# Side-chain replacements in a nanobody against a putative quinol monooxygenase

An arginine flanked by a glutamate and a valine marks this site, on a strand of a putative quinol monooxygenase from *Streptomyces hygroscopicus*. All structures and outcomes here are computer predictions, with nothing measured.

Target: MSHTYLQIIVDYQIESGAEQTVLEALAHLAADSRQEPGNLSYEFFRDVEDPLHVVVLERYTDDEAFAAHRASPHFATIATEQIIPHLTERVVRTFSSR

Starting nanobody: EVQLVESGGGLVQAGGSLRLSCAASGFSVSGQEAYWYRQAPGKEREWVAAIDSDGDTEYADSVKGRFTISRDNSKNTVYLQMNSLKPEDTAVYYCNVLRLPTKYEEREYWGQGTQVTVSS

A model of the two together, with the target as the first chain:
Amino acid sequence: MSHTYLQIIVDYQIESGAEQTVLEALAHLAADSRQEPGNLSYEFFRDVEDPLHVVVLERYTDDEAFAAHRASPHFATIATEQIIPHLTERVVRTFSSR
Amino acid sequence: EVQLVESGGGLVQAGGSLRLSCAASGFSVSGQEAYWYRQAPGKEREWVAAIDSDGDTEYADSVKGRFTISRDNSKNTVYLQMNSLKPEDTAVYYCNVLRLPTKYEEREYWGQGTQVTVSS
Repeated sequence: MSHTYLQIIVDYQIESGAEQTVLEALAHLAADSRQEPGNLSYEFFRDVEDPLHVVVLERYTDDEAFAAHRASPHFATIATEQIIPHLTERVVRTFSSR
Repeated sequence: EVQLVESGGGLVQAGGSLRLSCAASGFSVSGQEAYWYRQAPGKEREWVAAIDSDGDTEYADSVKGRFTISRDNSKNTVYLQMNSLKPEDTAVYYCNVLRLPTKYEEREYWGQGTQVTVSS
């Protein structure tokens, strides 16, 4: 009974005026990411004290699953093309449950 | 607070030159990976040039021999020297810095961009 998983925490700082664009793209990215065999969860939250700050919580079965996520067509078409160009900062932190 | 501010853009005739600057604050650019991207109206943002932690450079085929990326650690600034400019180089140019404080953390920063317009 292993509960091993990879927890990814992503912080976005959104360029002023692009909030709705990023949030709409994130909703699509979340839906596609949840269909990945190795994705365990994908949730995103807006900071009530800074509406330009979004936190994304993602869980994957292992490092290979996260690499597959980053290599996916939906990551390229949504994250790289529709989200990242509207950010001033993006921080990715990786935590293992082990 | 981390900030990247691009400057040096403007209007230039084809065949001319511009030098773009990307001034960093809140962290040192020394030893970091830095990139220039550009985005023309209606097109996807595309990579232009990179300088790695050791100072090694790479360029997109469309700009090789014309553009030079460099870093001045004493001014905490990354540059893009653009020579022999063409109308197809018209775009907003963005500075991007990737920091890897640990193997479990990556931090990516972008500036707001500077417009380069090359008239024929």

Numbering is sequential along each chain, with no antibody scheme applied. That arginine is the target's Arg90, in a strand running from Thr88 to Thr94 that follows a helical stretch at Thr80 to His86. The binder's CDR3 lies alongside the strand, with backbone hydrogen bonds from positions 104, 106 and 108 to target Thr94, Val92 and Arg90. Each trial starts from the best design so far and is compared with it.

## Trial 1: Y104S+E105V+E108D

Y104S+E105V+E108D is computed to be strongly unfavorable. Binder Glu105 and Glu108 start with salt bridges to target Arg93 and Arg90. Valine cannot form one and aspartate has less reach, but the variant has no reliable pose in which to check either explanation.

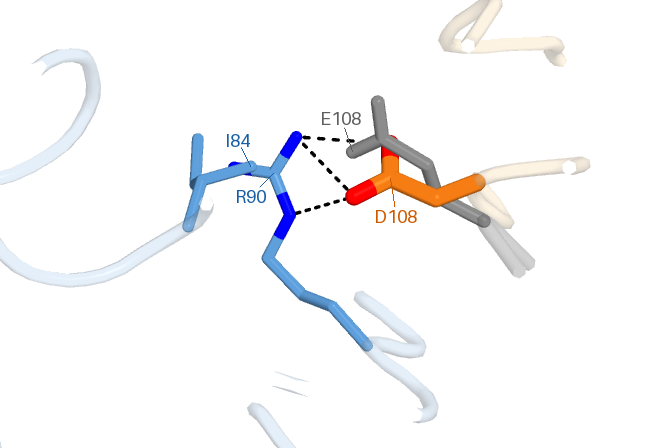
E108D near target Ile84 and Arg90, with the old side chain gray, the new one orange and target residues blue. The close-ups each come from a single predicted structure, whose polar contacts are dashed; some don't hold up in repeat predictions, and the text doesn't count them.

## Trial 2: Y104S+E108M

Y104S+E108M is computed to be strongly favorable and is carried forward. Binder Ser104 keeps the backbone bond to target Thr94. Met108 trades a salt bridge for packing against target Leu87, Glu89 and Arg90, suggesting that a flexible nonpolar chain suits this spot, though neither replacement is isolated. Elsewhere, binder Glu33 gains a salt bridge to target Arg70 and Tyr35 and Tyr37 reach target Thr80, while a few other contacts lapse.

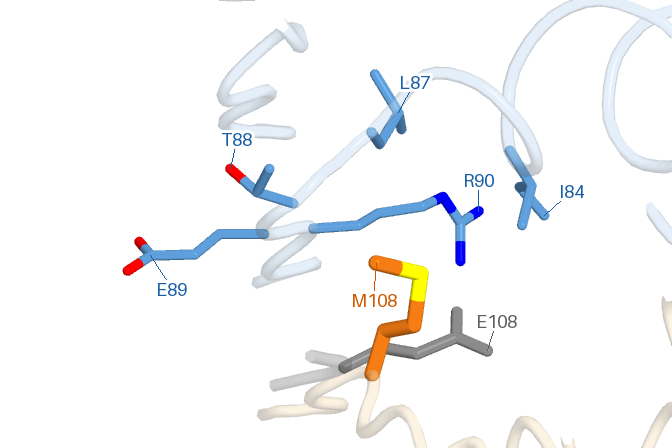
E108M beside target Leu87, Glu89 and Arg90.

## Trial 3: E105W+E106D

E105W+E106D is computed to be very unfavorable. Binder Glu105 pairs with target Arg93, and Glu106 with Arg70 and Arg90. A bulky indole and a shortened acid may fit poorly here, but the resulting pose is too uncertain to say.

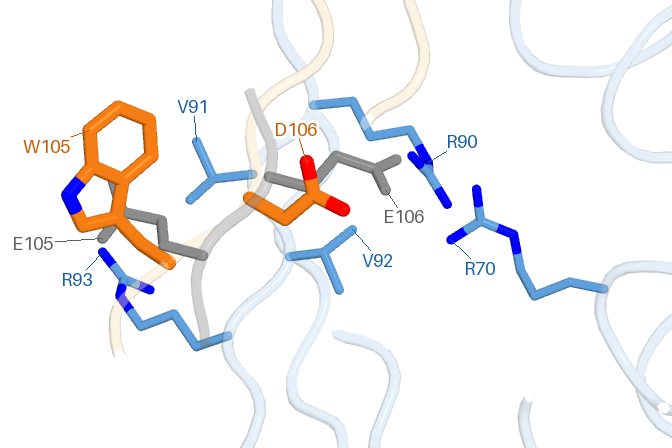
E105W and E106D near target Arg70, Arg90 and Arg93.

## Trial 4: L98F+E106A

The pair L98F+E106A is computed to be favorable and joins the best design so far. In CDR3, Leu98 only grazes the target, whereas Phe98 rests against its Arg90 and Val92. Ala106 gives up both salt bridges but retains the backbone bond to target Val92. The new ring plausibly makes up for the lost charge pairs.

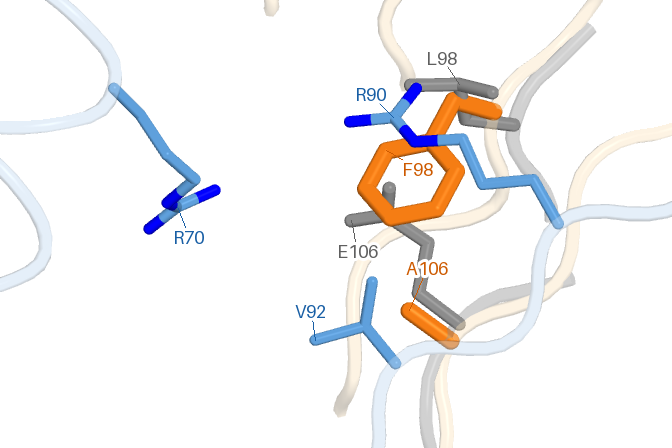
L98F and E106A with target Arg70, Arg90 and Val92.

## Trial 5: E33D+S104G

E33D+S104G is computed to be about neutral and is not kept. The shorter Asp33 in CDR1 loses the salt bridge to target Arg70, while Gly104 still bonds to target Thr94 through its backbone. That salt bridge seems dispensable.

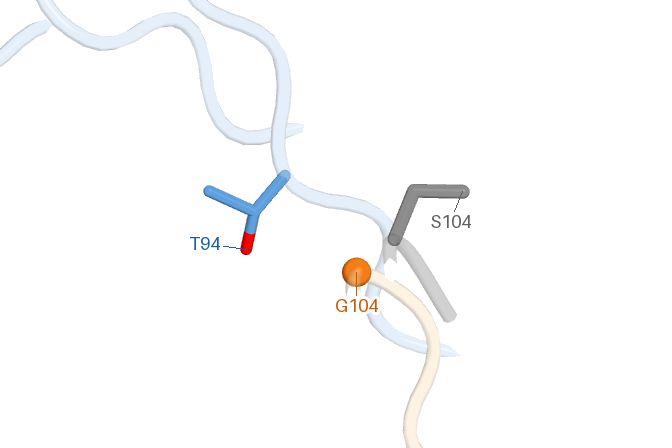
S104G beside target Thr94.

## Trial 6: A106Y+M108D

A106Y+M108D is computed to be highly unfavorable, leaving no dependable pose. Tyrosine adds bulk where binder Ala106 pairs with target Val92, and aspartate puts a short, charged group where Met108 lies against target Leu87, Glu89 and Arg90. Either could disrupt the pairing.

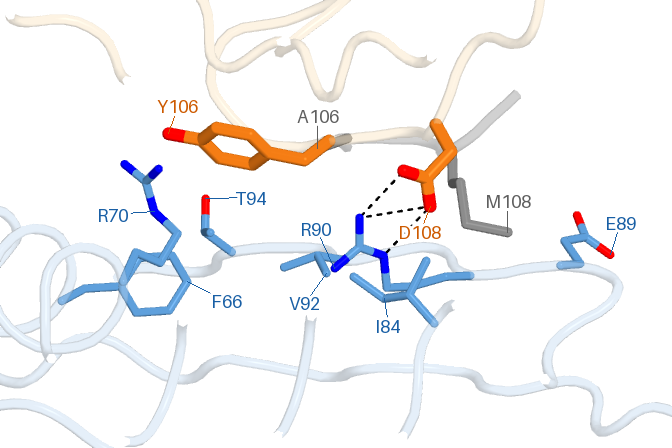
A106Y and M108D near target Arg70, Arg90 and Val92.

## Trial 7: E105V+A106K

For E105V+A106K, the change is computed to be strongly unfavorable. Binder Val105 loses the salt bridge to target Arg93 and only brushes the strand. Lys106 keeps its backbone bond but brings a positive charge near target Arg70, a likely source of repulsion.

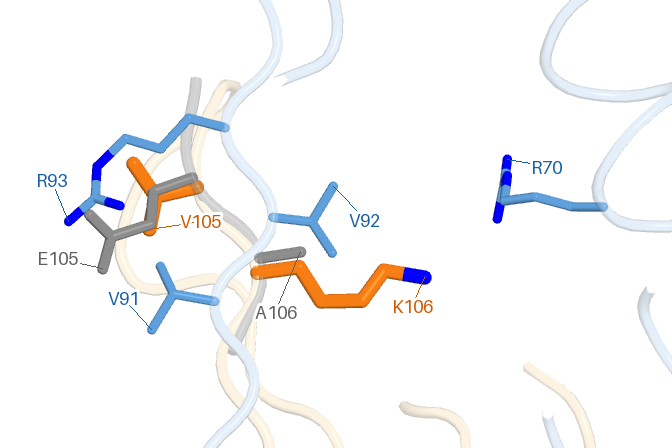
E105V and A106K with target Arg70, Val92 and Arg93.

## Trial 8: E105V+M108E

E105V+M108E is computed to be very unfavorable, and the binder has no well-defined placement. It removes the acid facing target Arg93 and the methionine packed by target Leu87. The starting design docks with Glu108, so that residue alone need not prevent a pose.

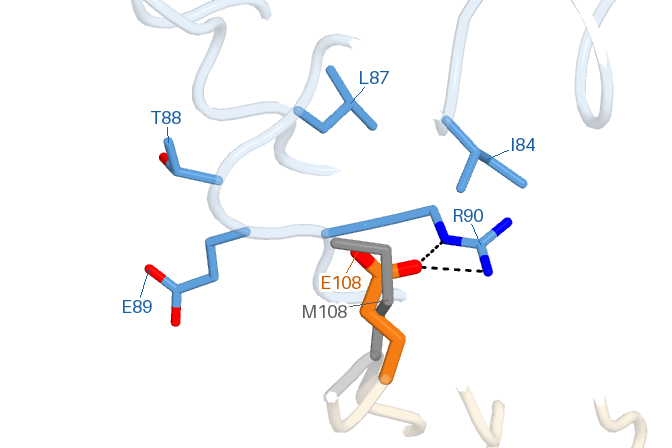
M108E near target Leu87, Glu89 and Arg90.

## Trial 9: P101L+K103P+E105V

P101L+K103P+E105V is computed to be favorable and becomes the best design so far. Binder Val105 lies against target Arg93 without a salt bridge, and Ser104 now packs against target Thr94. Positions 101 and 103 make no lasting target contact before or after, so they may act through loop shape. E105V also appears in three unfavorable trials, so its effect probably depends on its partners.

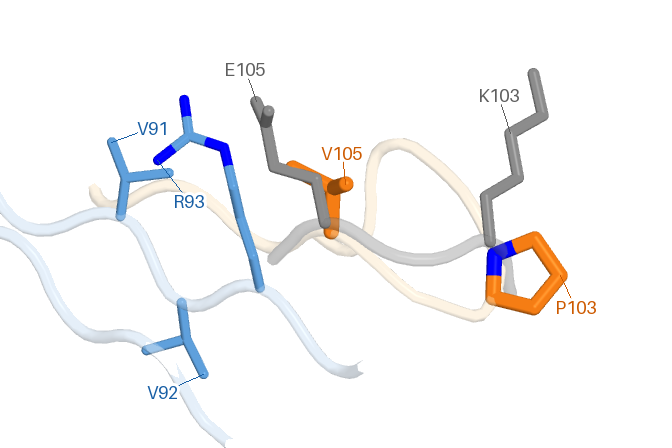
E105V and K103P with target Val91, Val92 and Arg93.

## Trial 10: F98W+R107V

F98W+R107V is computed to be strongly unfavorable. Binder Trp98 touches target Arg90 and Val92 just as phenylalanine does. Val107 keeps contact with target Val91 but loses arginine's salt bridge to target Glu89, the clearest cost, although the larger ring may contribute.

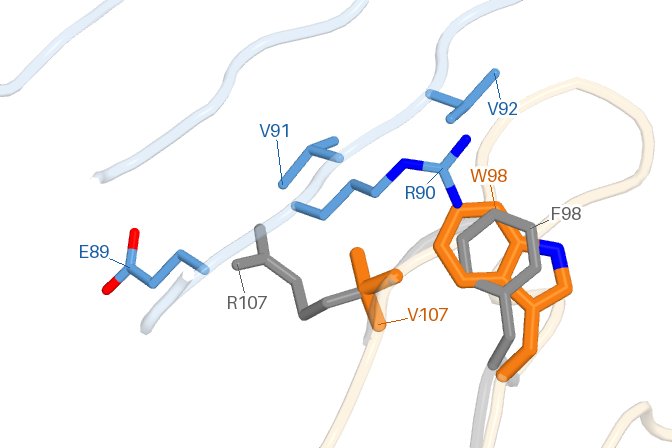
F98W and R107V with target Glu89, Arg90, Val91 and Val92.

## Trial 11: F98I+S104T+R107Y

Together, F98I+S104T+R107Y are computed to be unfavorable. Binder Thr104 preserves serine's contacts, but Ile98 loses steady contact with the target, and Tyr107 touches target Val91 without pairing with Glu89. Both losses could matter.

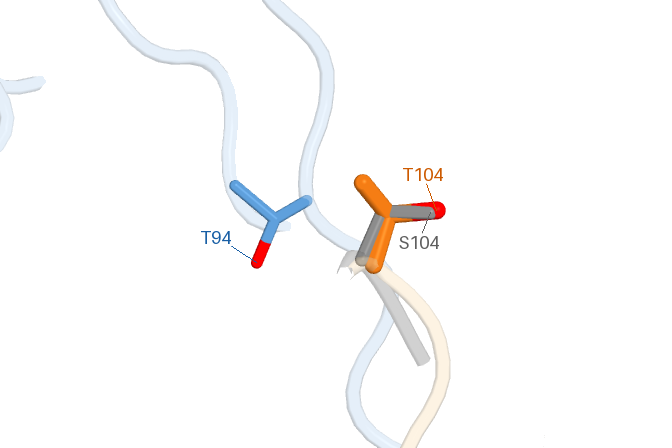
S104T beside target Thr94.

## Trial 12: S104K+R107W

S104K+R107W is computed to be unfavorable. Binder Lys104 maintains both contacts with target Thr94, and Trp107 sits against target Val91. The missing salt bridge to target Glu89 is again the likeliest cause.

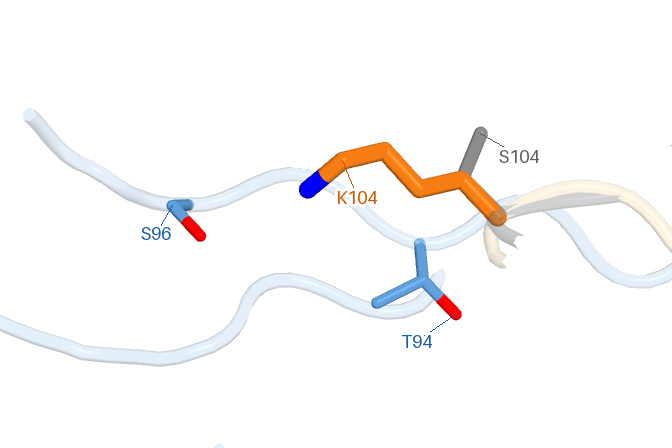
S104K near target Thr94 and Ser96.

## Trial 13: S104G+R107N

The combination S104G+R107N is computed to be unfavorable. Binder Gly104 keeps the backbone bond to target Thr94 but loses the packing. Asn107 still meets target Val91, yet a neutral amide apparently cannot replace the charge pair with Glu89.

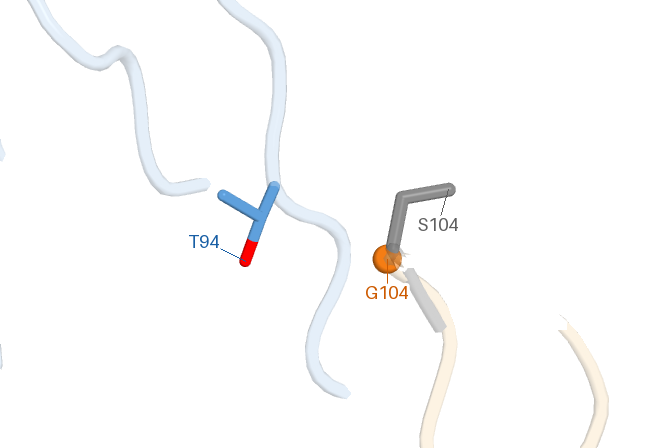
S104G next to target Thr94.

## Trial 14: S104F+M108L

S104F+M108L is computed to be highly unfavorable. Both backbone bonds survive, but binder Phe104 no longer packs against target Thr94, and Leu108 keeps target Arg90 while losing Leu87 and Glu89. Branched leucine may lack methionine's reach, though the ring could share the blame.

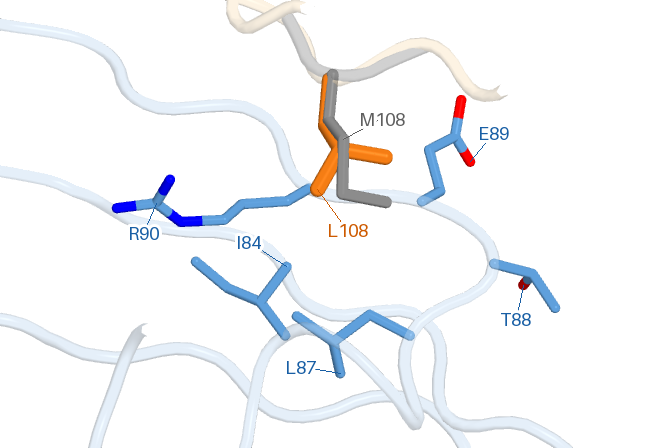
M108L near target Leu87, Glu89 and Arg90.

## Trial 15: N96R+R107D

N96R+R107D is computed to be very unfavorable and gives no trustworthy pose. Binder Asn96, at the base of CDR3, only skims target Ile84, and a long, charged arginine may not fit there. Asp107 would also put an acid opposite target Glu89.

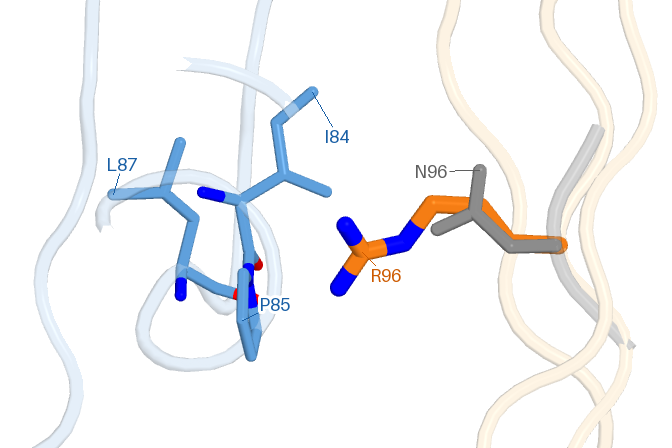
N96R, laid onto the earlier design's pose, near target Ile84, Pro85 and Leu87.

## Trial 16: Y35K+N96L+F98L

Y35K+N96L+F98L is computed to be unfavorable. Lys35 in CDR1 still meets target Thr80, and binder Leu96 remains marginal at target Ile84. Leu98 loses target Val92 and scarcely reaches Arg90, which points to the missing ring without isolating it.

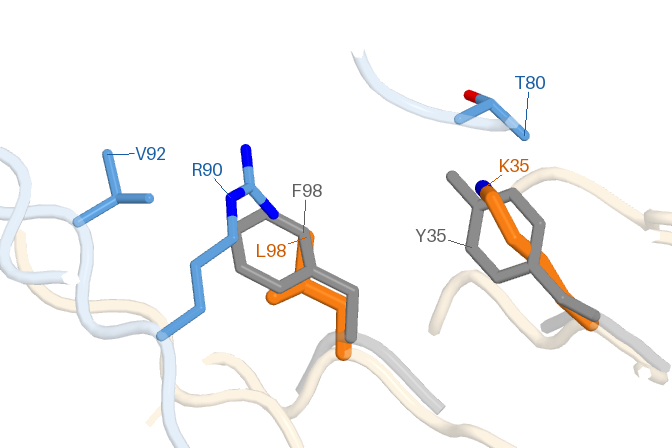
Y35K and F98L with target Thr80, Arg90 and Val92.

## Trial 17: F98M+S104R

With F98M+S104R, the effect is computed to be roughly neutral, and the pair is not adopted. Binder Met98 preserves packing against target Arg90 and Val92, and Arg104 keeps both contacts with target Thr94. Reach may matter more than aromaticity at position 98.

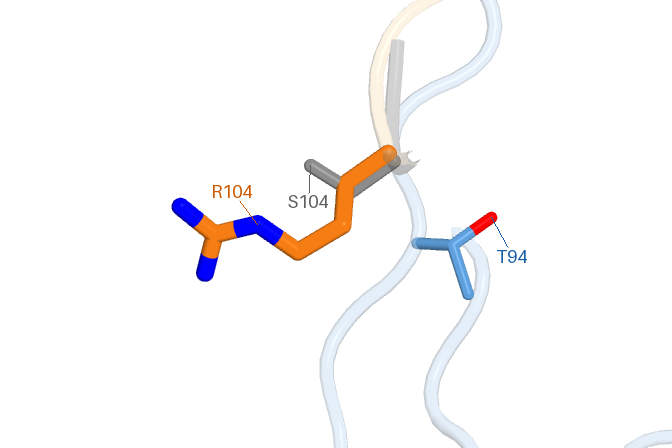
S104R beside target Thr94.

## Trial 18: F98L+R107D

F98L+R107D is computed to be unfavorable. Binder Leu98 touches target Arg90 but misses Val92, Asp107 loses the salt bridge and only grazes the strand, and Ser104 stops packing against target Thr94. A pose persists with Asp107, hinting that N96R contributes to its loss in trial 15.

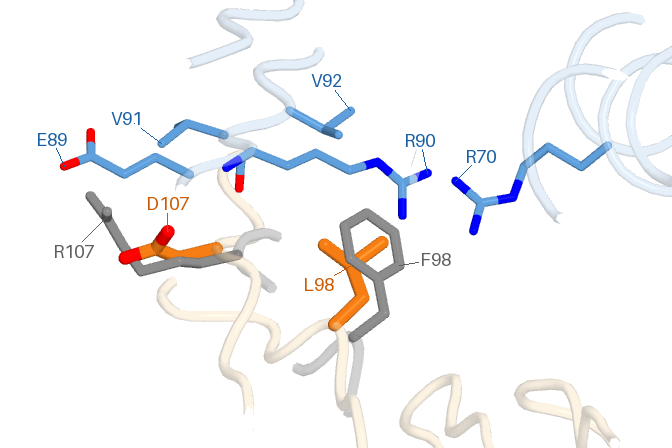
F98L and R107D with target Glu89, Arg90, Val91 and Val92.

## What this target wants from a binder

The best design overall comes from trial 9 and carries L98F+P101L+K103P+Y104S+E105V+E106A+E108M. It is computed to be far more favorable than the start, with a confidently modelled interface.

Final nanobody: EVQLVESGGGLVQAGGSLRLSCAASGFSVSGQEAYWYRQAPGKEREWVAAIDSDGDTEYADSVKGRFTISRDNSKNTVYLQMNSLKPEDTAVYYCNVFRLLTPSVARMYWGQGTQVTVSS

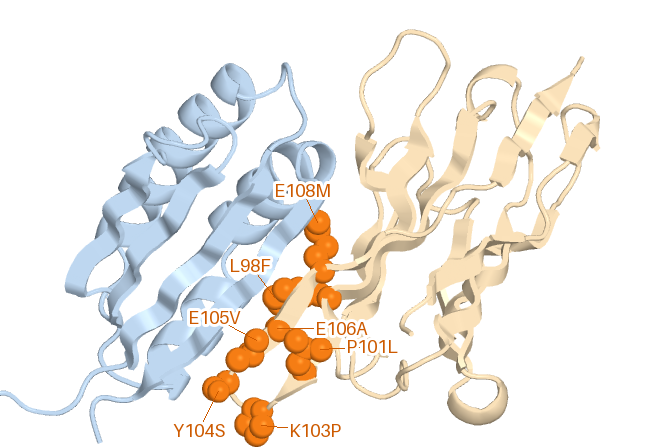
The final complex, with the target pale blue, the binder pale orange and side chains that differ from the start as orange spheres.

The predictions favor a CDR3 that pairs its backbone with the target strand through positions 104, 106 and 108. Binder Tyr35, Tyr37, Glu44, Arg45, Trp47 and Trp110 cover the neighboring helical stretch, though only Tyr35 among them is varied.

On the binder, they favor phenylalanine or methionine at 98 to span target Arg90 and Val92, and methionine at 108 to reach Leu87, Glu89 and Arg90. Arginine is preferred at 107, opposite target Glu89: every variant replacing it is computed to be unfavorable, albeit always alongside other replacements. Small alanine suits 106, and valine suits 105 in the loop carrying Leu101 and Pro103. Position 104 appears fairly tolerant, probably because it works mainly through its backbone.

The predictions argue against bulk or positive charge at 106, acids or leucine at 108, and leucine or isoleucine at 98. Despite the target's arginines, matching each with an acid appears less useful than packing closely against the strand.